The starting design is an 87-residue minibinder that lays its third strand alongside a strand of its target, a VOC domain-containing protein from Alphaproteobacteria. All structures and outcomes here are computed by a structural model and remain unverified by experiment.

Target sequence: MKFVNPLPFVADIDRSKRFYCEVLQLRVLEDHGDFVRFSDGFALHDGPSLHRTVFGESRLEDGPYGRRNLVFYFEDEDIDAAFERIAGRVELIHGISEQSWGQRVFRFFDPDGHIIEIGEPQ

Starting design: GKVHMLVTVKDGILYFNPVIIDDAGKKHNITREIDADKYLKAEVKSLAEEVLQDALEKIDRMYPGNLDMDNLDISIEIDLSGDSSLQ

Modelled complex:
Amino acid sequence: MKFVNPLPFVADIDRSKRFYCEVLQLRVLEDHGDFVRFSDGFALHDGPSLHRTVFGESRLEDGPYGRRNLVFYFEDEDIDAAFERIAGRVELIHGISEQSWGQRVFRFFDPDGHIIEIGEPQ
Amino acid sequence: GKVHMLVTVKDGILYFNPVIIDDAGKKHNITREIDADKYLKAEVKSLAEEVLQDALEKIDRMYPGNLDMDNLDISIEIDLSGDSSLQ
């Protein structure tokens, strides 16, 4: 068994591709129109089309794909510089804060309400 | 389907950028980077063909029925002028 990538659903794949490239500075490795994979093992899929593929029918519920039940975790060697660059461009959950395990992190939402966490390397 | 692949070189790295339009009209871009140190200029076309074949096989697995492998219009453009050390 090999883990390849998570596959969060997004409402607008072009919007999300721009967000992850411009805000998180990820590099696109593959772009298949409805599926985008980044060089760092992260990926995105168009929500409506993948939902139909998985369940054979349209999504029954409205609301954002981010359900506040997953965290997509990234590390940056200079978290203070990353925060300065990112914080004004996103819906921030909280600024840099030292966690109970000793790591400094900050958290924000992506365009679909998925939780992003940027932490110092461990 | 249609294929256009651009192969370039910069700072000792070969860049393979196949753009594939399948029979359903879906556009695929699969970037591949390979260290140029292990290859001669004469080997780059053969390597490009291997990279393209891997990309086509991946698309065929991911999107079954979208690509007729026997009916492809293929164009490969190789521009190695960006690195004079490649022999």

Residues belong to the binder unless labelled as the target's. Asn29 and Thr31 make backbone hydrogen bonds with target Asp31 and Leu29, respectively. His28, Ile30, the helix residue Met62 and the loop residue Tyr63 gather around target His32. Lys26, Glu33 and Lys58 form salt bridges with target Asp34, Arg27 and Glu30, respectively. Each trial edits the incumbent, the best design so far.

## Trial 1

Problem: How does p.Tyr63Ser compare with the starting design?

Solution: It ranks worse and is dropped. Tyr63 rests against target His32 and hydrogen-bonds to target Asp34, whereas serine keeps neither contact. Serine also has a hydroxyl, but probably lacks the reach and ring surface this spot calls for.

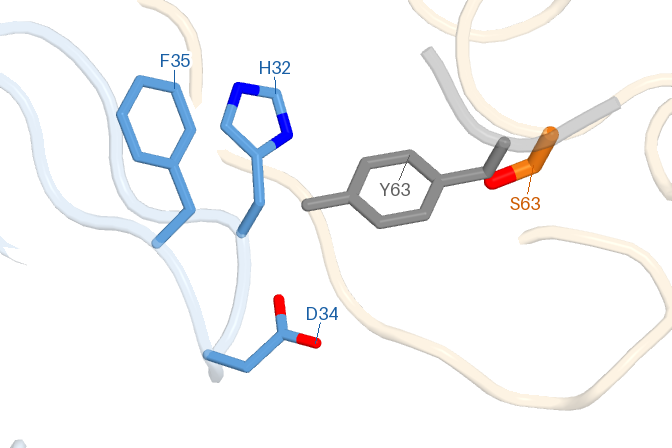
The p.Tyr63Ser edit beside target His32, Asp34 and Phe35, with the old side chain gray, the new one orange and target residues blue. Throughout, dashed lines are the polar contacts of just the one model drawn; the discussion ignores those that don't recur across predictions.

## Trial 2

Problem: What follows from p.Lys26Glu/p.Glu33Arg/p.Lys58Phe?

Solution: The variant is far less likely to bind, by the model, and is discarded. All three original residues form salt bridges, and without them the binder cannot be placed reliably. In the old arrangement, Glu26 would face target Asp34 and Arg33 would face target Arg27. Repulsion is plausible, though no single edit can be blamed.

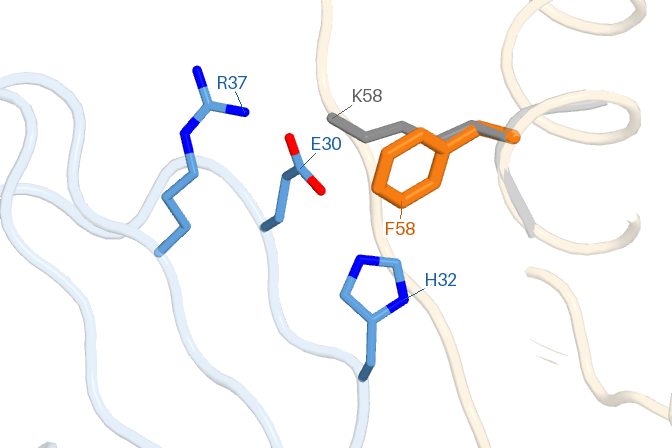
The p.Lys58Phe edit, overlaid on the earlier design's pose, with target Glu30, His32 and Arg37.

## Trial 3

Problem: What does p.Glu33Gln do on strand 3?

Solution: The ranking is about the same, so Glu33 stays. Neutral glutamine gives up the salt bridge and only grazes target Arg27, while Thr31 gains a hydrogen bond to the backbone of target Leu29. The bridge seems dispensable here, or else the new bond offsets its loss.

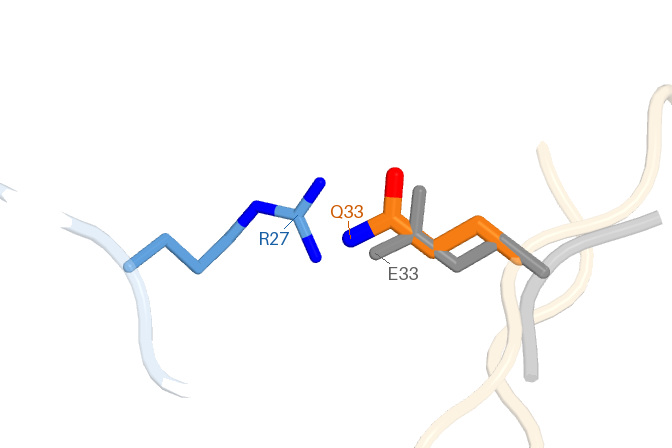
The p.Glu33Gln edit next to target Arg27.

## Trial 4

Problem: How does p.Val19Ser fare on strand 2?

Solution: It is predicted to leave binding much as it is, and is not kept. Neither valine nor the smaller, polar serine has a lasting contact with the target.

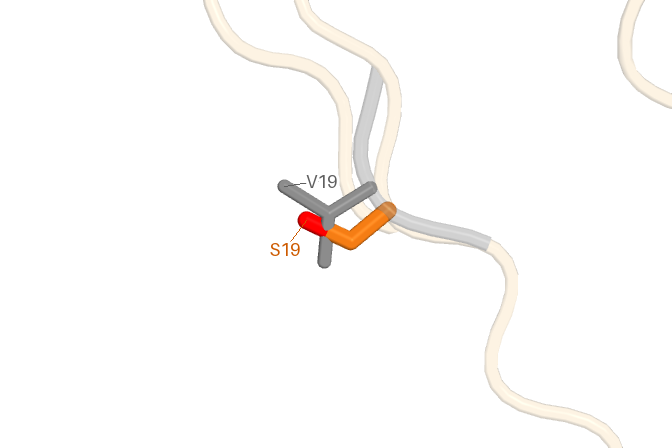
The p.Val19Ser edit, with no target residue near enough to draw.

## Trial 5

Problem: What is the effect of p.Asn29Leu/p.Thr31Ile?

Solution: The pair is predicted to boost binding and becomes the incumbent. Both positions keep their backbone hydrogen bonds, and Leu29 now also packs against target Asp31. Nonpolar side chains may help shield the paired strands from water, and isoleucine suits a strand well. The two edits arrive together, so neither earns separate credit.

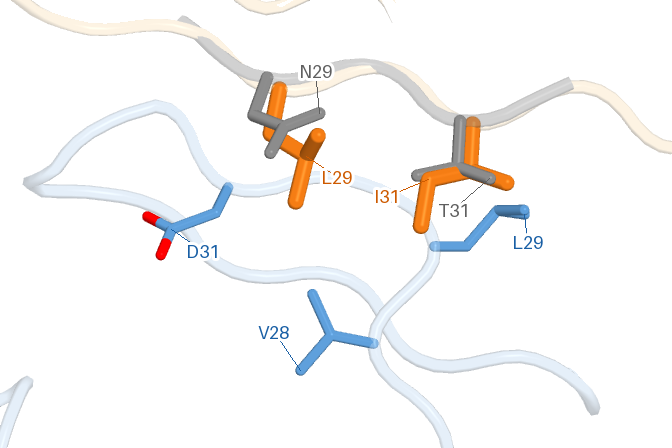
The p.Asn29Leu/p.Thr31Ile edits with target Val28, Leu29 and Asp31.

## Trial 6

Problem: Where does p.Val19Ile rank against the incumbent?

Solution: It ranks about level, and Val19 remains. Isoleucine adds one carbon but, like valine, makes no sustained contact with the target.

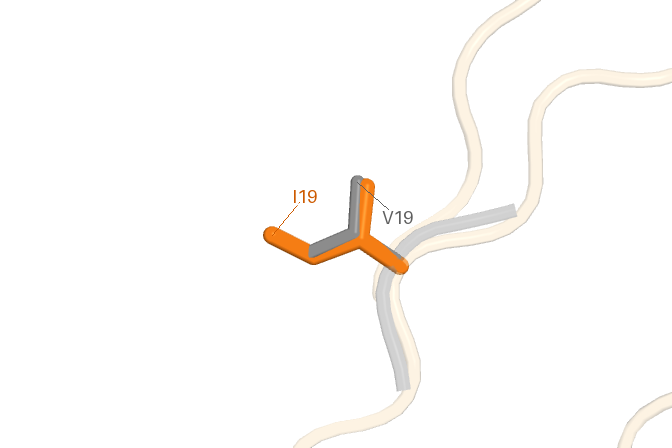
The p.Val19Ile edit, too far from the target for any of its residues to appear.

## Trial 7

Problem: What happens with p.His28Gln on strand 3?

Solution: This edit is predicted to diminish binding greatly and is rejected. His28 both hydrogen-bonds to target His32 and packs against it; with glutamine, the model finds no dependable placement for the binder. Glutamine can form hydrogen bonds too, so the flat ring and the way it positions its nitrogens probably matter.

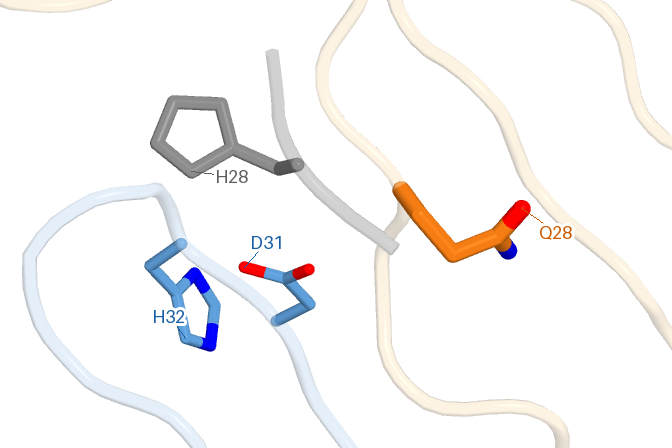
The p.His28Gln edit, superimposed on the earlier design's pose, with target Asp31 and His32.

## Trial 8

Problem: How does p.Pro18Leu on strand 2 affect the design?

Solution: The variant ranks better and takes over as the incumbent. Contacts do not explain this, since neither residue engages the target steadily. Proline lacks a backbone NH and often disrupts strands, so leucine may steady the binder's own sheet.

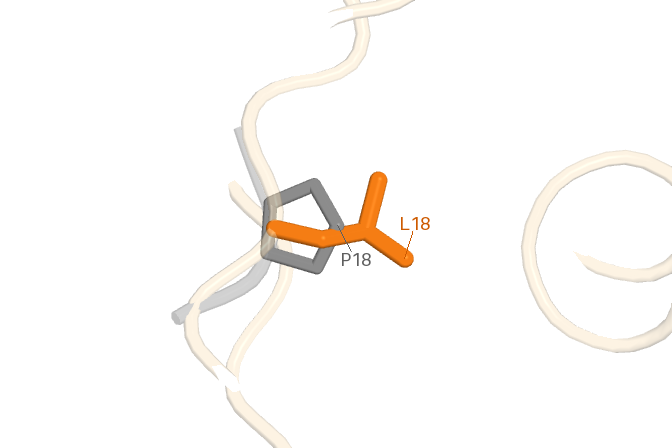
The p.Pro18Leu edit, with no target residue in drawing range.

## Trial 9

Problem: What comes of p.His4Asn/p.Leu40Asn?

Solution: The ranking hardly moves, and the pair is set aside. Position 4 on strand 1 and position 40 in a loop have no regular target contact before or after. His28 picks up packing against target His32, as in the starting design, without evident benefit.

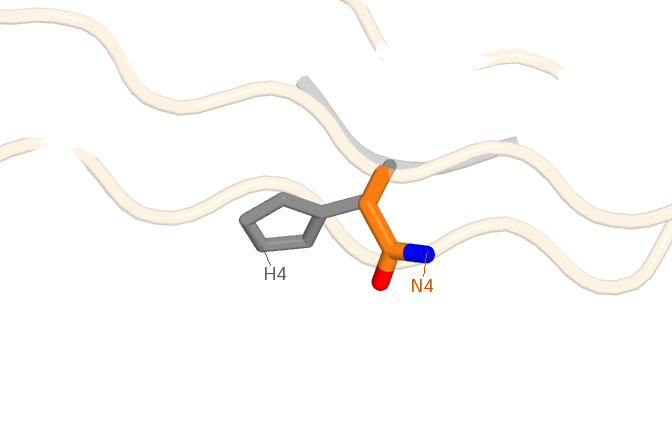
The p.His4Asn edit, with no target residue close enough to show.

## Trial 10

Problem: How does p.Val19Ile fare now that Leu18 is its neighbor?

Solution: Predicted binding is essentially unchanged, so valine is retained. Neither side chain holds a contact with the target. Together with the serine result, this suggests a tolerant position.

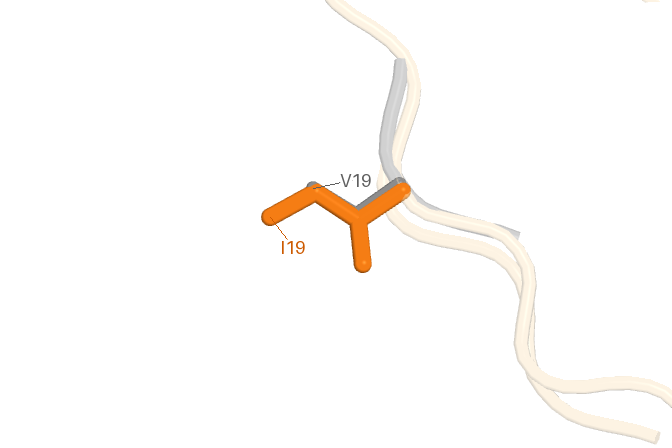
The p.Val19Ile edit, again with no target residue near enough to draw.

## Trial 11

Problem: What does p.Ile31Val/p.Arg32Gly/p.Tyr63Lys do?

Solution: By the model, this variant is less likely to bind, and the incumbent stands. Val31 preserves the backbone bond and packing that Ile31 has with target Leu29. Gly32, however, loses arginine's salt bridge to target Glu30, although it also removes a positive charge near target Arg37. Lys63 keeps none of tyrosine's contacts with target His32 and Asp34, and Met62 comes off target Phe35. His28 gains packing on target His32, but the losses around positions 32 and 63 apparently outweigh it.

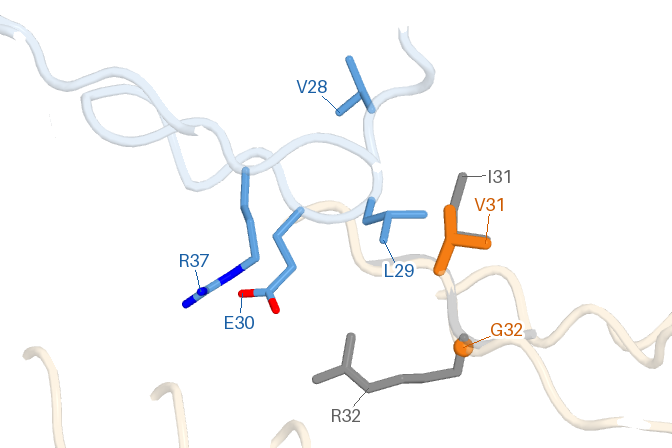
The p.Ile31Val/p.Arg32Gly edits with target Val28, Leu29, Glu30 and Arg37.

## Trial 12

Problem: How does p.His4Asn/p.Asn17Thr/p.Lys58Ser compare?

Solution: It ranks better, and all three edits pass into the new incumbent. Positions 4 and 17 have no steady target contact either way. On the helix, Lys58 bridges to target Glu30 but also lies near the positive target Arg37; serine does neither. His28 also gains packing against target His32. Relief of repulsion may help, as may threonine's preference for strands, but no edit is isolated.

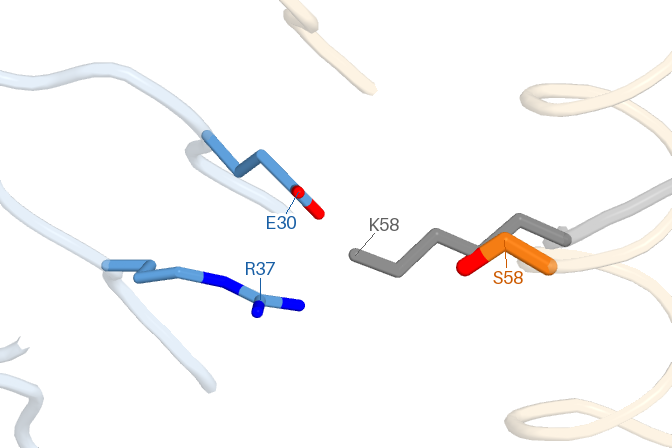
The p.Lys58Ser edit with target Glu30 and Arg37.

## Trial 13

Problem: What results from p.Leu29Phe/p.Arg32His/p.Tyr63Arg?

Solution: The combination ranks far worse and is not adopted. Phe29 retains leucine's backbone bond and packing with target Asp31. The shorter, mostly neutral His32 loses the salt bridge to target Glu30. Arg63 forms one with target Asp34 but gives up tyrosine's packing, and Ile31 slips off the side chain of target Leu29. Several of these losses may contribute.

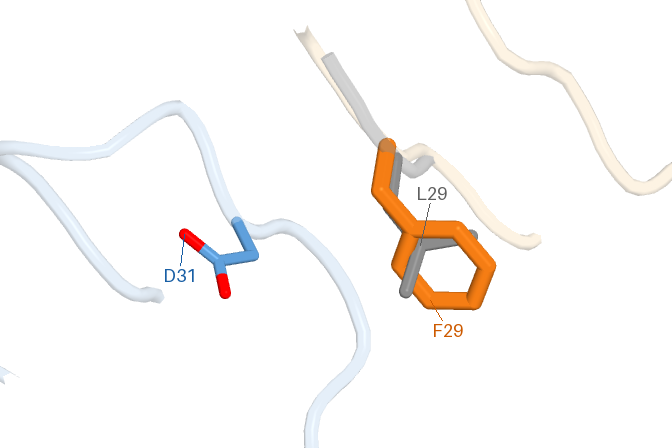
The p.Leu29Phe edit beside target Asp31.

## Trial 14

Problem: What is the effect of p.Ser46Glu on the helix?

Solution: The model rates binding about as likely as before, and Ser46 stays. Neither residue has a persistent target contact. Ile31 loses its packing on target Leu29, which suggests that this contact alone counts for little.

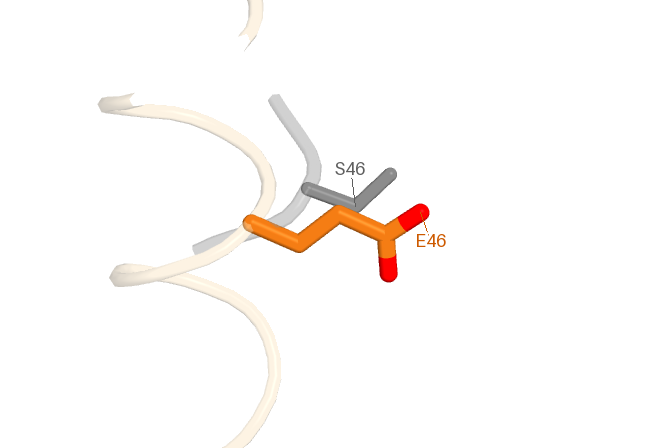
The p.Ser46Glu edit, with no target residue close enough to include.

## Trial 15

Problem: How does p.Tyr63Arg fare alone?

Solution: It is predicted to diminish binding, so tyrosine is kept. Arginine makes a salt bridge with target Asp34 in place of tyrosine's hydrogen bond and its packing against target His32 and Asp34. A matching charge seems a poor substitute for the ring. The decline is smaller than in trial 13, suggesting that the other edits there add to the cost.

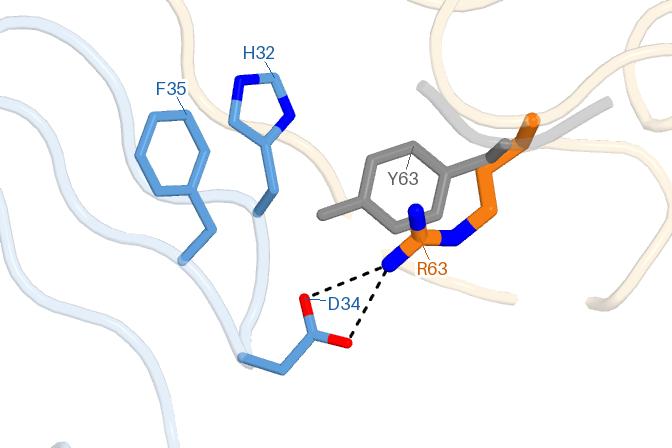
The p.Tyr63Arg edit with target His32, Asp34 and Phe35.

## Trial 16

Problem: What does p.Glu33Arg do by itself?

Solution: It ranks worse, leaving the incumbent in place. The salt bridge with target Arg27 gives way to two positive side chains lying against each other, and Ile31 stops packing on target Leu29. Since neutral glutamine is tolerated in trial 3, repulsion is a likelier cause than the missing bridge.

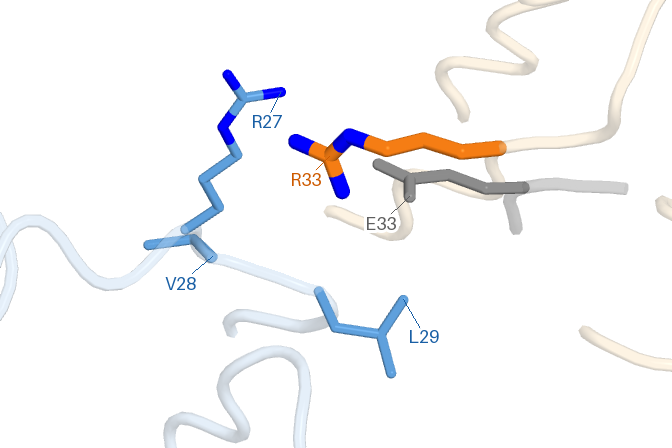
The p.Glu33Arg edit with target Arg27, Val28 and Leu29.

## Trial 17

Problem: What follows from p.Lys27Leu/p.Glu33Ile/p.Ile59Ser?

Solution: The design becomes less likely to bind, by the model, and the edits are dropped. Leu27, like lysine, only brushes target Asp31, His32 and Gly33. Ile33 exchanges the bridge to target Arg27 for a faint touch on target Leu29, and Ser59 loses isoleucine's marginal contact with target His32. Given the glutamine result, the lost bridge may not be the whole explanation; serine might also loosen the helix's packing within the binder.

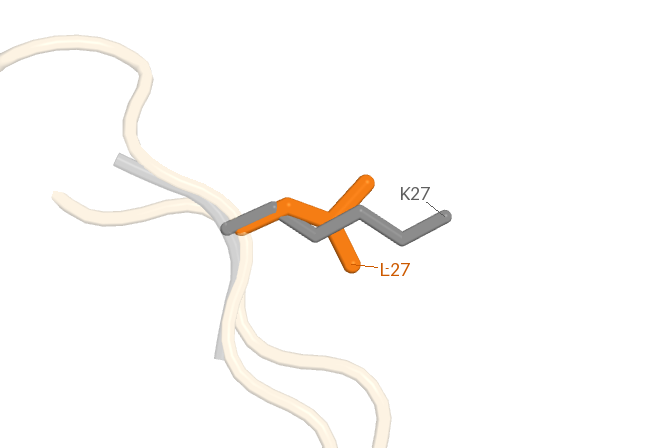
The p.Lys27Leu edit, with no target residue near enough to be drawn.

## Trial 18

Problem: How does p.His28Phe/p.Tyr63Trp compare with the incumbent?

Solution: It ranks far worse and is discarded. Phe28 still packs against target His32 but cannot hydrogen-bond to it. Trp63 both packs against and hydrogen-bonds to that histidine, yet loses target Asp34. Lys26 also loses its bridge to target Asp34, Ile30 comes off target His32, and Arg32 now lies near the like-charged target Arg37. The larger rings may crowd the site, though their separate effects are unknown.

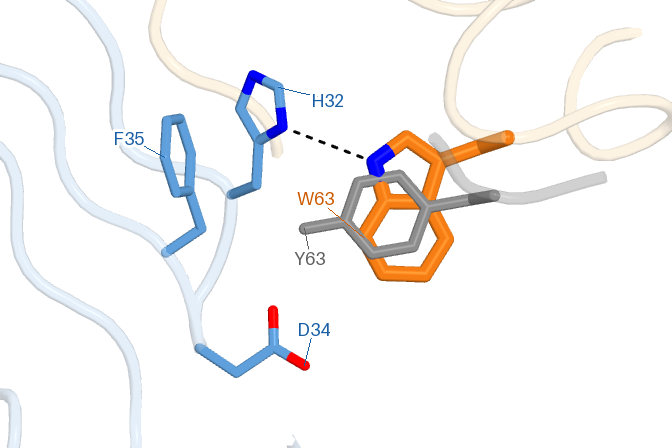
The p.Tyr63Trp edit with target His32, Asp34 and Phe35.

## The final design

The best design is the incumbent from trial 12, carrying p.His4Asn/p.Asn17Thr/p.Pro18Leu/p.Asn29Leu/p.Thr31Ile/p.Lys58Ser. It ranks far better than the start, and its interface is predicted with confidence.

Final sequence: GKVNMLVTVKDGILYFTLVIIDDAGKKHLIIREIDADKYLKAEVKSLAEEVLQDALESIDRMYPGNLDMDNLDISIEIDLSGDSSLQ

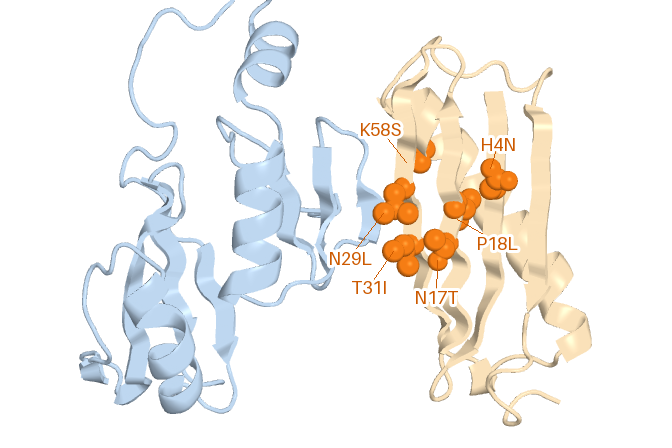
The whole final complex, with the target pale blue, the binder pale orange and side chains that differ from the start as orange spheres.

## What this target wants

The predictions favor a strand that pairs with target Leu29 and Asp31, with nonpolar Leu29 and Ile31 as the preferred combination on the binder. They also favor enclosing target His32 with His28, Ile30, Met62 and Tyr63. Positions 28 and 63 appear to need rings that both pack and hydrogen-bond, and no tested replacement matches histidine or tyrosine there.

Around this center, the favored design sets Lys26 against target Asp34, Arg32 against target Glu30, and Glu33 against target Arg27, although neutral glutamine is tolerated at 33. Away from the interface, leucine is preferred to proline at 18, while 19 and 46 accept the edits tried.

The predictions argue against a positive charge at 33, against trading the ring at 63 for a small or charged side chain, and against glutamine at 28. More tentatively, since the evidence comes from combined edits, they disfavor removing Arg32, enlarging both rings together, or keeping lysine at 58 near target Arg37.